# Editing an antibody Fv against prefoldin subunit beta

The target was archaeal prefoldin subunit beta: MVTEDIRQRLQMVVAELQSSAQQVASVSGQIKELEATLEHLSTQEEDRAVYRQSGPLLLEVSDRGKLSEDIEKTITTLKEHEQRLVVQEETLRTQYDQMVKQFEGS

The starting Fv, numbered sequentially along its heavy (H:) and light (L:) chains: VH: QVQLQQSGSEMARPGASVKLPCKASGDSFFIKFVHWVKQRHGHGPEWIGNIFPFFDIINYAEKFKNKVTLTVDRSSRTVYMHLSRLTSEDSAVYYCTRQDFFYLLKYWGQGTSLTVSS VL: DILMTQTPLSLPVSLGDQASISCRSSQNFLLYGLYNRFEWYLQRPGQSPKLLIYKVSNRLSGVPDRFSGSGSGTDFTLKISRVEAEDLGIYYCFQFLFPSVTFGGGTKLEIK

The two are predicted to dock like this:
Amino acid sequence: MVTEDIRQRLQMVVAELQSSAQQVASVSGQIKELEATLEHLSTQEEDRAVYRQSGPLLLEVSDRGKLSEDIEKTITTLKEHEQRLVVQEETLRTQYDQMVKQFEGS
Amino acid sequence: QVQLQQSGSEMARPGASVKLPCKASGDSFFIKFVHWVKQRHGHGPEWIGNIFPFFDIINYAEKFKNKVTLTVDRSSRTVYMHLSRLTSEDSAVYYCTRQDFFYLLKYWGQGTSLTVSS
Amino acid sequence: DILMTQTPLSLPVSLGDQASISCRSSQNFLLYGLYNRFEWYLQRPGQSPKLLIYKVSNRLSGVPDRFSGSGSGTDFTLKISRVEAEDLGIYYCFQFLFPSVTFGGGTKLEIK
């Protein structure tokens, strides 16, 4: 009875940790791609056309300075999201430690 | 205090399979991740994967997904690492280690030395 | 994937010397909470790795105070103020990003 309650709670916490790890990996990958894009944009000659993909379309970018600013803002937003996921992981870790302590204490 | 027991050495032929045990002591075996680490002579450790014995939740490093299978026998408190299609590149020391306080690999087995030769 | 690059690969010393070992990560650990995932391990010959330092700078109970860890951004350092014979072996930096872990390539601390 007590063992099954602990089992269910542990299952939830571990599943959420796995989901959180997948989200962190995805966000980190997006950040790395955007950072590489900024580097490429900074080395592109100013007279060359630059395009961005919007679904099935390639759209010419009229203002490369604005594009760089928008990418930088997106990176900042994604880094804030990554931070929130890390805090969530710390919370889940604390719950896990509490459940382990309860299990070892009983 | 030894909390993880491994076999000392194992020998196998190329193409064979081997099953390496990691026997845990203590009541919290089920609710802690057990990790496996490969270390070839003269090289740094490589993470292979882990298992959460209570639920059979298993994660593998991409390099090892098609080489390794992790299983658990809960009645004997033993985690097994199965290595398939052995080659000389699989000759190494294999450690199991238990996660203490989610991020700490504090408790390590003594390692199993696997030799793959004709 | 996280890459952990240690320097030097080999560090010959005399007993009593100060030693300094560096680790560079491809992931910035200054970001929020990620400090909790950086560690140092010592592996003596014929033994399994043993945890020395966790959370960048916290010594595990029983680790002498001649060991100190520090780090900023992607760069982390382990210092030994006076090397003793028991300190010889290979030092690994380590990162945990659930569910996976990554070790550095190692730095061998050995007698000249």

All structures and binding outcomes here were predicted by computation, and none was measured.

## The first and second CDR loops

The first variant put alanine in place of H:Phe33 (CDR-H1), isoleucine in place of H:Asn59 (CDR-H2) and arginine in place of L:Tyr32 (CDR-L1). The starting design, serving as the template, had no reliable pose from which to read contacts. The edits were predicted to be affinity-neutral. The variant also lacked a dependable pose and was set aside.

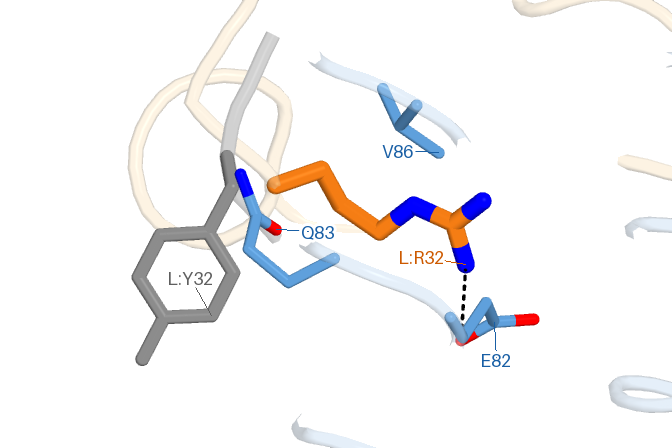
Arginine (orange) in place of L:Tyr32 (gray), with target residues Glu82, Gln83 and Val86 (blue). In every panel, a dashed line is a polar contact in that particular model; some don't hold up in repeat predictions, and the text doesn't count them.

Next came isoleucine in place of H:Phe55 (CDR-H2), with proline in place of L:Leu30 and lysine in place of L:Tyr32 (both CDR-L1). The predicted binding outlook was strongly positive, and this variant became the template. A defined pose emerged: H:Ile55 packed against target Arg7, Leu10 and Gln11, L:Pro30 covered Val24 and Ala25, and L:Lys32 grazed Val24, Glu82, Gln83 and Val86. Compact nonpolar side chains may have suited these helical surfaces, though no single edit could be credited.

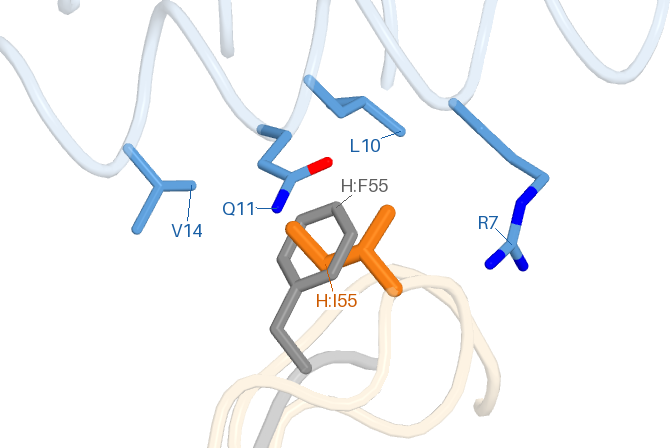
Isoleucine in place of H:Phe55, with target Arg7, Leu10, Gln11 and Val14.

Tyrosine was then tried in place of H:Lys32 (CDR-H1), which only brushed target Tyr96. The predicted outcome was a loss of affinity. The tyrosine hydrogen-bonded to Glu104, and H:Phe101 and L:Lys32 gained contacts, but L:Leu34 stopped packing on Glu90 and Arg93. That lost packing may have outweighed the gains.

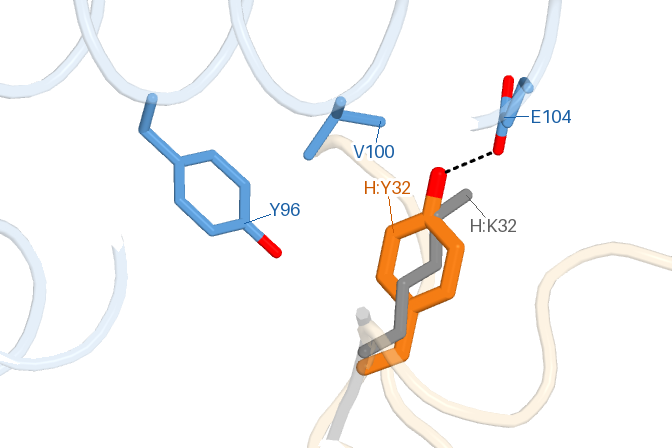
Tyrosine in place of H:Lys32, with target Tyr96, Val100 and Glu104.

## The light-chain contacts

One variant combined threonine in place of both L:Leu34 and L:Asn36 with valine in place of L:Leu97 (CDR-L3). L:Leu34 had packed on target Glu90 and Arg93, its backbone hydrogen-bonding to Glu89. L:Asn36 had bonded to the Ala21 backbone, and L:Leu97 had rested on Ala25. If tested, this variant would be expected to fall far behind the template. No reliable pose remained, perhaps because the shorter side chains could not reach their partners.

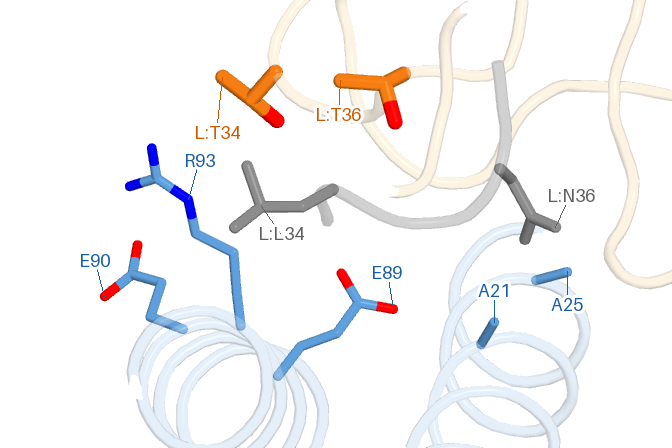
Threonine in place of L:Leu34 and L:Asn36, laid onto the template's pose, with target Ala21, Ala25, Glu89, Glu90 and Arg93.

Glutamine went in place of L:Pro99 (CDR-L3), which had only slight contact with target Gln22. Binding was predicted to be greatly weakened, and the pose became uncertain. So faint a contact did not explain this, but proline restricts the backbone and may have held the loop in shape.

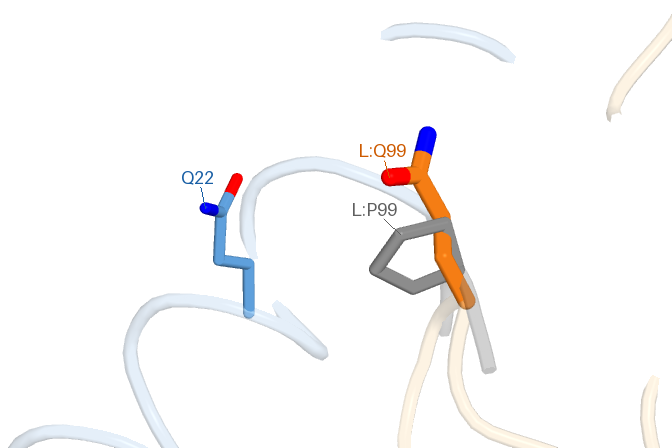
Glutamine in place of L:Pro99, with target Gln22.

In CDR-L1, glutamine was put in place of L:Gly33, and phenylalanine in place of both L:Leu34 and L:Tyr35. The glycine had skimmed target Val86 and Glu89, beside the leucine's contacts with Glu89, Glu90 and Arg93. The tyrosine had packed on Gln18 and Ala21, hydrogen-bonding to Gln18 and, through its backbone, to Glu89. Predicted affinity was sharply reduced, with no trustworthy pose. Added bulk, lost glycine flexibility or the missing hydroxyl could each have contributed.

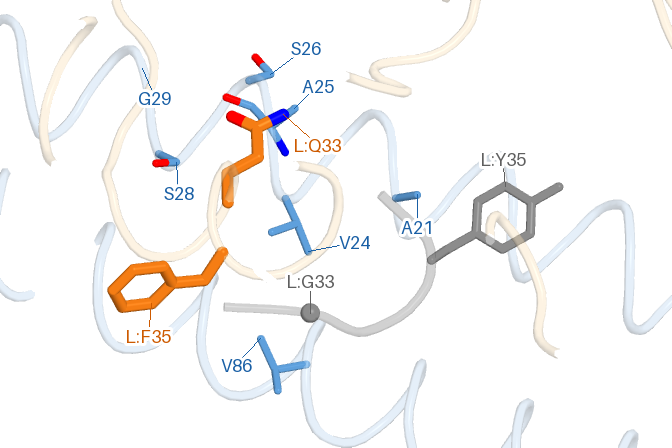
Phenylalanine in place of L:Tyr35 and glutamine in place of L:Gly33, laid onto the template's pose, with target residues including Ala21, Val24, Ala25 and Val86.

## Hydrophobic and aromatic contacts across both chains

The next variant carried phenylalanine in place of H:Ile31, tyrosine in place of H:Phe54 and aspartate in place of L:Tyr35, the partner of target Gln18 and Ala21. H:Ile31 had packed on Val100 and Phe103, with a backbone hydrogen bond to Tyr96. H:Phe54 had nestled among Thr3, Ile6, Arg7, Leu10 and Phe103, its backbone bonding to Arg7. The set was predicted to be strongly affinity-reducing and gave no reliable pose. Extra bulk or polarity at these largely nonpolar contacts was a plausible cause.

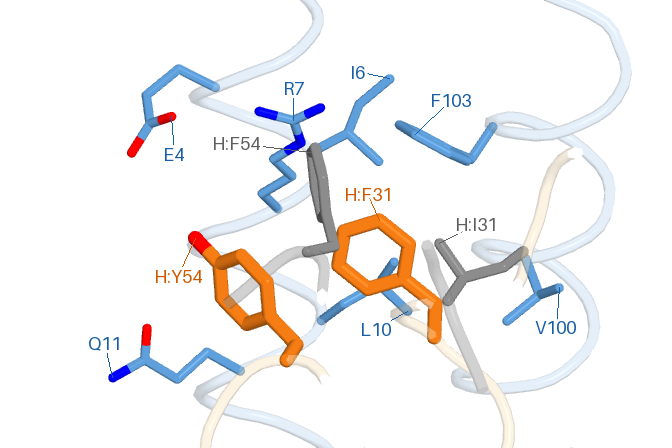
Phenylalanine in place of H:Ile31 and tyrosine in place of H:Phe54, with target residues including Ile6, Leu10, Val100 and Phe103.

Leucine alone was tried in place of H:Ile31, against target Val100 and Phe103. The predicted outlook was neutral, and the template stayed. Leucine kept both packing contacts and the backbone bond to Tyr96, suggesting that either isomer could fill this space.

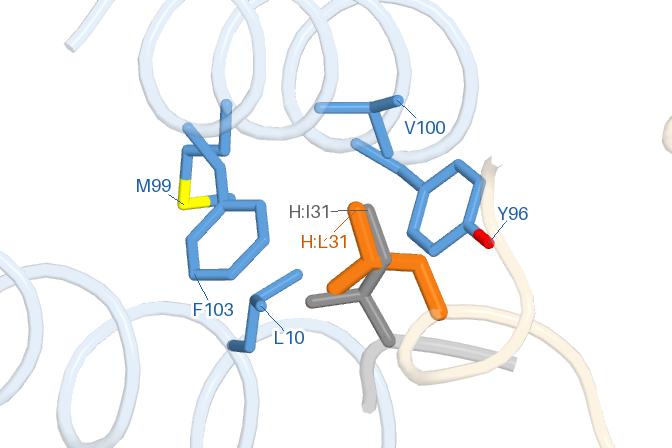
Leucine in place of H:Ile31, with target Leu10, Tyr96, Met99, Val100 and Phe103.

Arginine followed in place of L:Tyr35, which engaged target Gln18, Ala21 and Glu89. The prediction was a large loss of affinity. Arginine found no stable partner, and the pose shifted. Some new heavy-chain contacts formed, but H:Phe54 lost Thr3, Ile6 and its bond to Arg7. A flexible, charged side chain apparently could not anchor the loop as the tyrosine had.

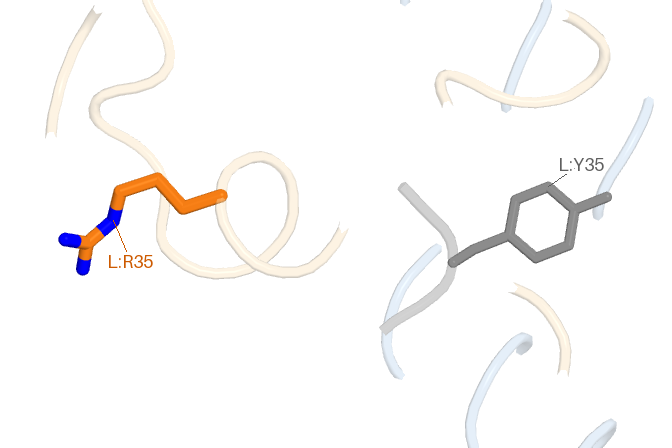
Arginine in place of L:Tyr35, with the template laid onto the new pose and no target residue near enough to draw.

Another variant had leucine in place of H:Phe101, threonine in place of H:Phe102 and leucine in place of L:Pro99, beside target Gln22. Both CDR-H3 phenylalanines had packed on Arg93, and H:Phe101 also on Tyr96. This design was expected to trail the template by a wide margin, and its pose was unresolved. Aromatic faces pack well against arginine and tyrosine, so losing them may have mattered, as may losing the proline.

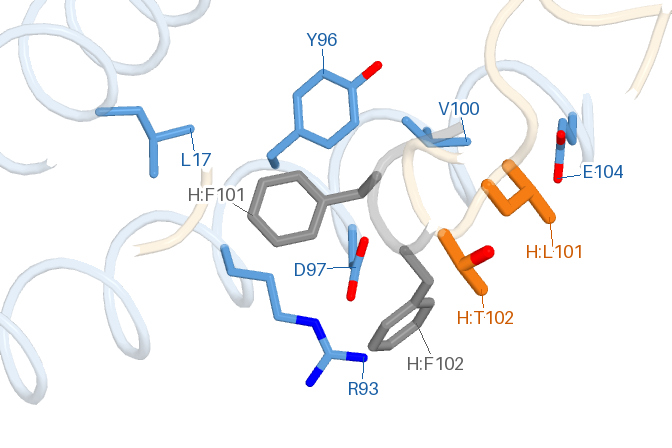
Leucine in place of H:Phe101 and threonine in place of H:Phe102, laid onto the template's pose, with target residues including Leu17, Arg93 and Tyr96.

Tyrosine was then put in place of both H:Phe54 and H:Phe101, with glutamate in place of H:Phe102. These rings had served the target's Ile6 and Leu10 patch and its Arg93 and Tyr96 patch. The computed call was much weaker binding, again without a dependable pose. All three edits added polarity, which is costly to bury, and a possible salt bridge to Arg93 evidently did not compensate.

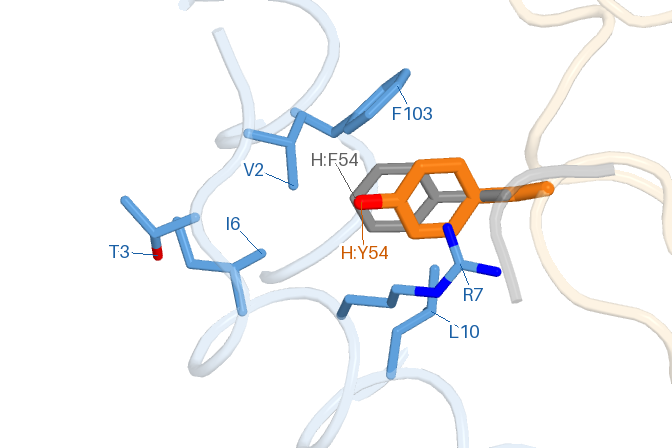
Tyrosine in place of H:Phe54, with target Val2, Thr3, Ile6, Arg7, Leu10 and Phe103.

## Around target Val14 and Gln18

Isoleucine went in place of H:Phe33 (CDR-H1), which packed on target Val14. Predicted affinity improved, and the variant became the template. The isoleucine made no lasting target contact, but H:Ile55 and H:Phe101 both now reached Val14, while H:Ile31 let go of Phe103. Removing the ring probably gave neighboring loops room to close in.

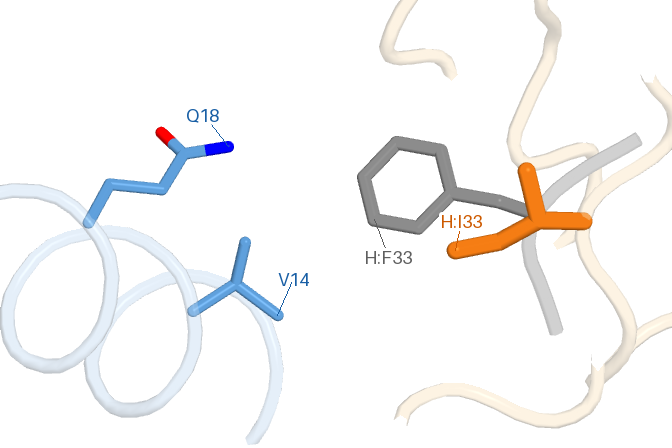
Isoleucine in place of H:Phe33, with target Val14 and Gln18.

Leucine was tried in place of L:Tyr35, still hydrogen-bonded to target Gln18 and Glu89. The edit was predicted to be affinity-reducing. Leucine packed on Leu17 and Ala21 but made neither bond. Together with the arginine variant, this suggested that the site needed both packing and a well-placed polar group.

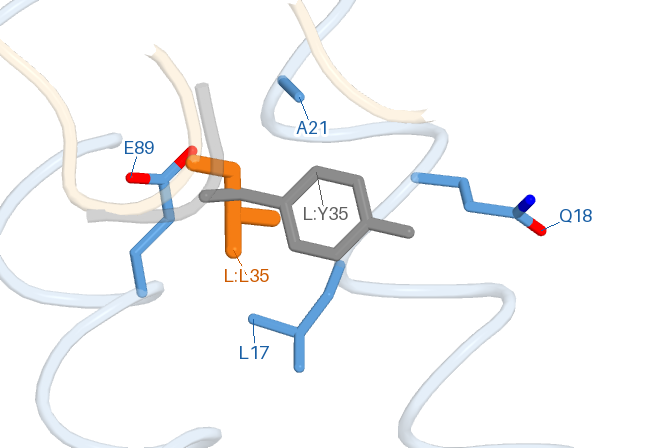
Leucine in place of L:Tyr35, with target Leu17, Gln18, Ala21 and Glu89.

## CDR-H2 and its neighbors

Valine in place of H:Ile55 was combined with leucine in place of both H:Ile31 and H:Asp100. H:Ile55 had spanned target Arg7, Leu10, Gln11 and Val14, with a backbone bond to Gln11. H:Ile31 had touched Val100, and H:Asp100 had hydrogen-bonded to Tyr96. The computed outlook was strongly negative. H:Leu31 kept its contact, but H:Val55 packed only on Leu10 and Gln11, and H:Leu100 had no steady partner. Despite new packing elsewhere, H:Phe101 lost Val14 and L:Tyr35 lost Gln18. Since H:Leu31 had been tolerated earlier, the other two edits were likelier causes.

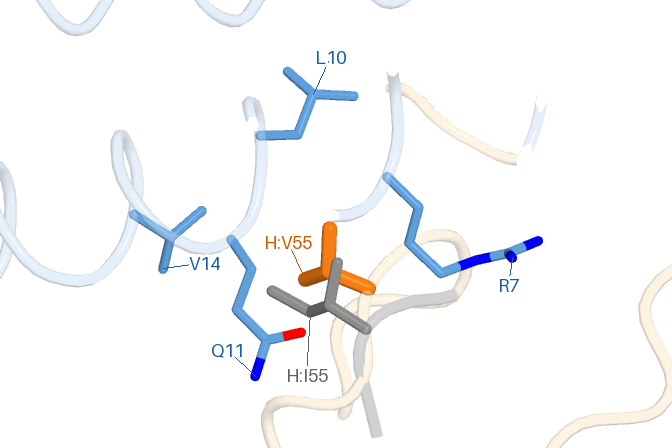
Valine in place of H:Ile55, with target Arg7, Leu10, Gln11 and Val14.

Valine in place of H:Ile55 next accompanied leucine in place of both H:Phe54 and L:Pro99. The first two positions had covered the target from Thr3 to Val14, plus Phe103, while the proline grazed Gln22. A loss of affinity was predicted. H:Leu54 retained only Leu10 and the bond to Arg7, H:Val55 missed Val14, and L:Leu99 met Gln18. The pose shifted, costing CDR-L1 its contacts with Ala25, Ser28 and Glu90. Thinner packing or a looser CDR-L3 could have been responsible.

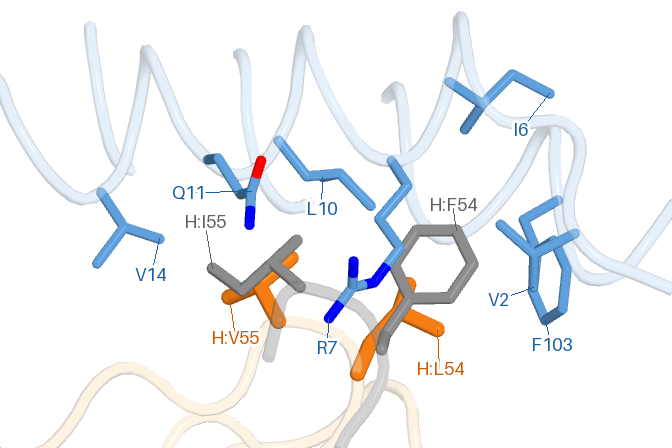
Leucine in place of H:Phe54 and valine in place of H:Ile55, with target residues including Ile6, Arg7, Leu10, Val14 and Phe103.

Leucine in place of H:Phe54 was also tried alone, at the patch formed by target Thr3, Ile6, Arg7, Leu10 and Phe103. It was expected to come out level with the template, which was retained. Leucine kept Leu10, Phe103 and the backbone bond to Arg7, which apparently sufficed. The preceding loss therefore probably involved H:Val55 or L:Leu99.

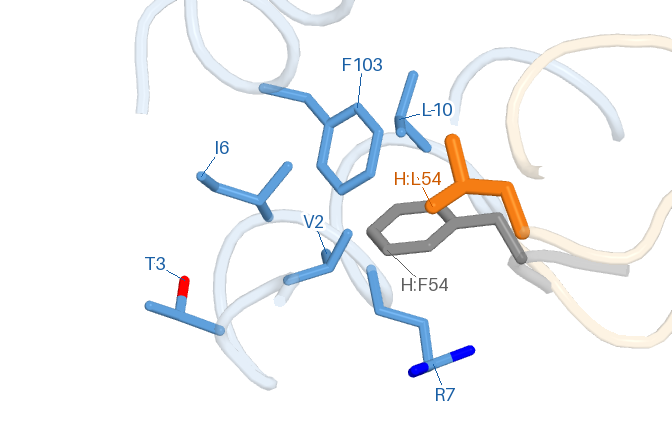
Leucine in place of H:Phe54, with target Val2, Thr3, Ile6, Arg7, Leu10 and Phe103.

## CDR-L1 and the third loops

Methionine in place of L:Asn36 came with leucine in place of both H:Asp100 and L:Pro99. The asparagine now only brushed target Ala21 and Ala25, the aspartate bonded to Tyr96, and the proline skimmed Gln22. Modelled binding was far weaker, with no reliable pose. Losing the aspartate's bond or the proline's rigidity might have explained this, but the effects could not be separated.

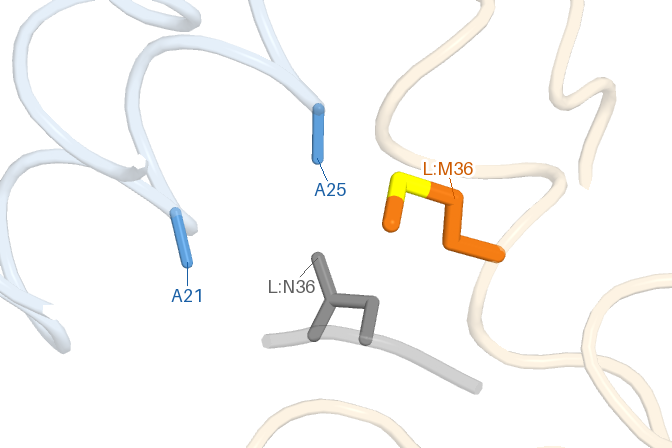
Methionine in place of L:Asn36, laid onto the template's pose, with target Ala21 and Ala25.

Tyrosine was put in place of L:Phe29, which had no consistent target contact. Predicted affinity was reduced. The tyrosine reached target Val24 and L:Phe98 gained Leu17, but the pose moved: L:Asn28 lost its bond to Ser28, L:Pro30 left Ala25, and H:Phe30 left Phe103. The new contacts seemed to come at the expense of established ones.

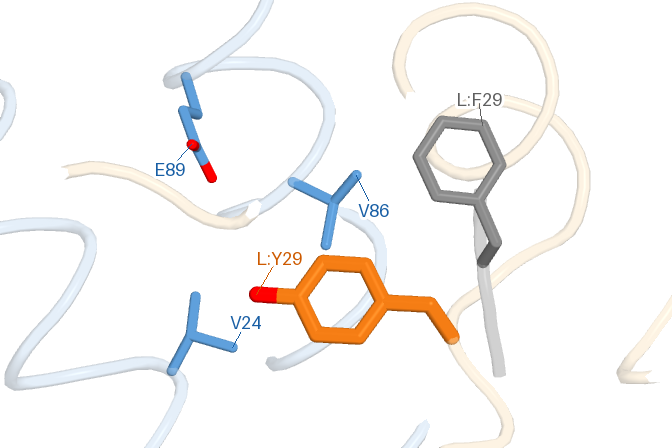
Tyrosine in place of L:Phe29, with the template laid onto the new pose beside target Val24, Val86 and Glu89.

## What the target asks of a binder

The best design carried H:Ile33, H:Ile55, L:Pro30 and L:Lys32. It was predicted to bind far better than the start, with moderate confidence in its interface.

Its sequence was: VH: QVQLQQSGSEMARPGASVKLPCKASGDSFFIKIVHWVKQRHGHGPEWIGNIFPFIDIINYAEKFKNKVTLTVDRSSRTVYMHLSRLTSEDSAVYYCTRQDFFYLLKYWGQGTSLTVSS VL: DILMTQTPLSLPVSLGDQASISCRSSQNFPLKGLYNRFEWYLQRPGQSPKLLIYKVSNRLSGVPDRFSGSGSGTDFTLKISRVEAEDLGIYYCFQFLFPSVTFGGGTKLEIK

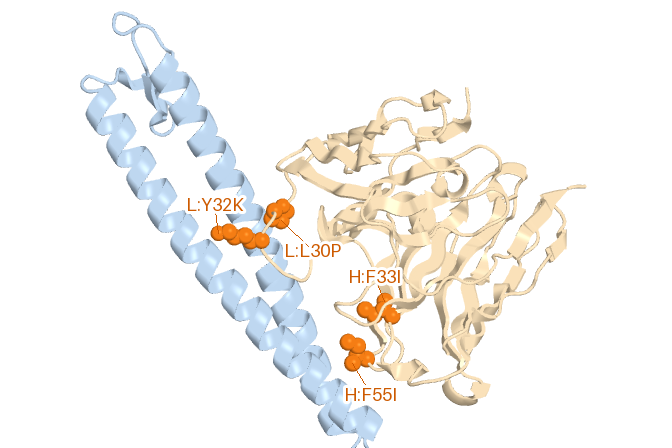
The final complex, with the target pale blue, the binder pale orange and side chains differing from the start as orange spheres.

The predictions favored nonpolar packing along the target's helices: phenylalanine or leucine at H:54 against Leu10 and Phe103, isoleucine at H:55 reaching from Arg7 to Val14, and isoleucine or leucine at H:31 against Val100. At H:33, isoleucine was preferred to phenylalanine. The best model also set H:Phe101 and H:Phe102 against Leu17 and Tyr96, with hydrogen bonds from H:Asp100 to Tyr96 and from H:Tyr103 to Arg93 and Asp97, although none of these was edited alone.

On the light chain, the predictions favored L:Tyr35 for packing and hydrogen bonding at Gln18, supported by L:Pro30 on Val24 and Ala25 and L:Leu34 on Glu90 and Arg93. They argued against replacing L:Tyr35 or L:Pro99, against tyrosine at H:32 or L:29, and, less directly, against shortening H:Ile55 or making the contacting phenylalanines more polar.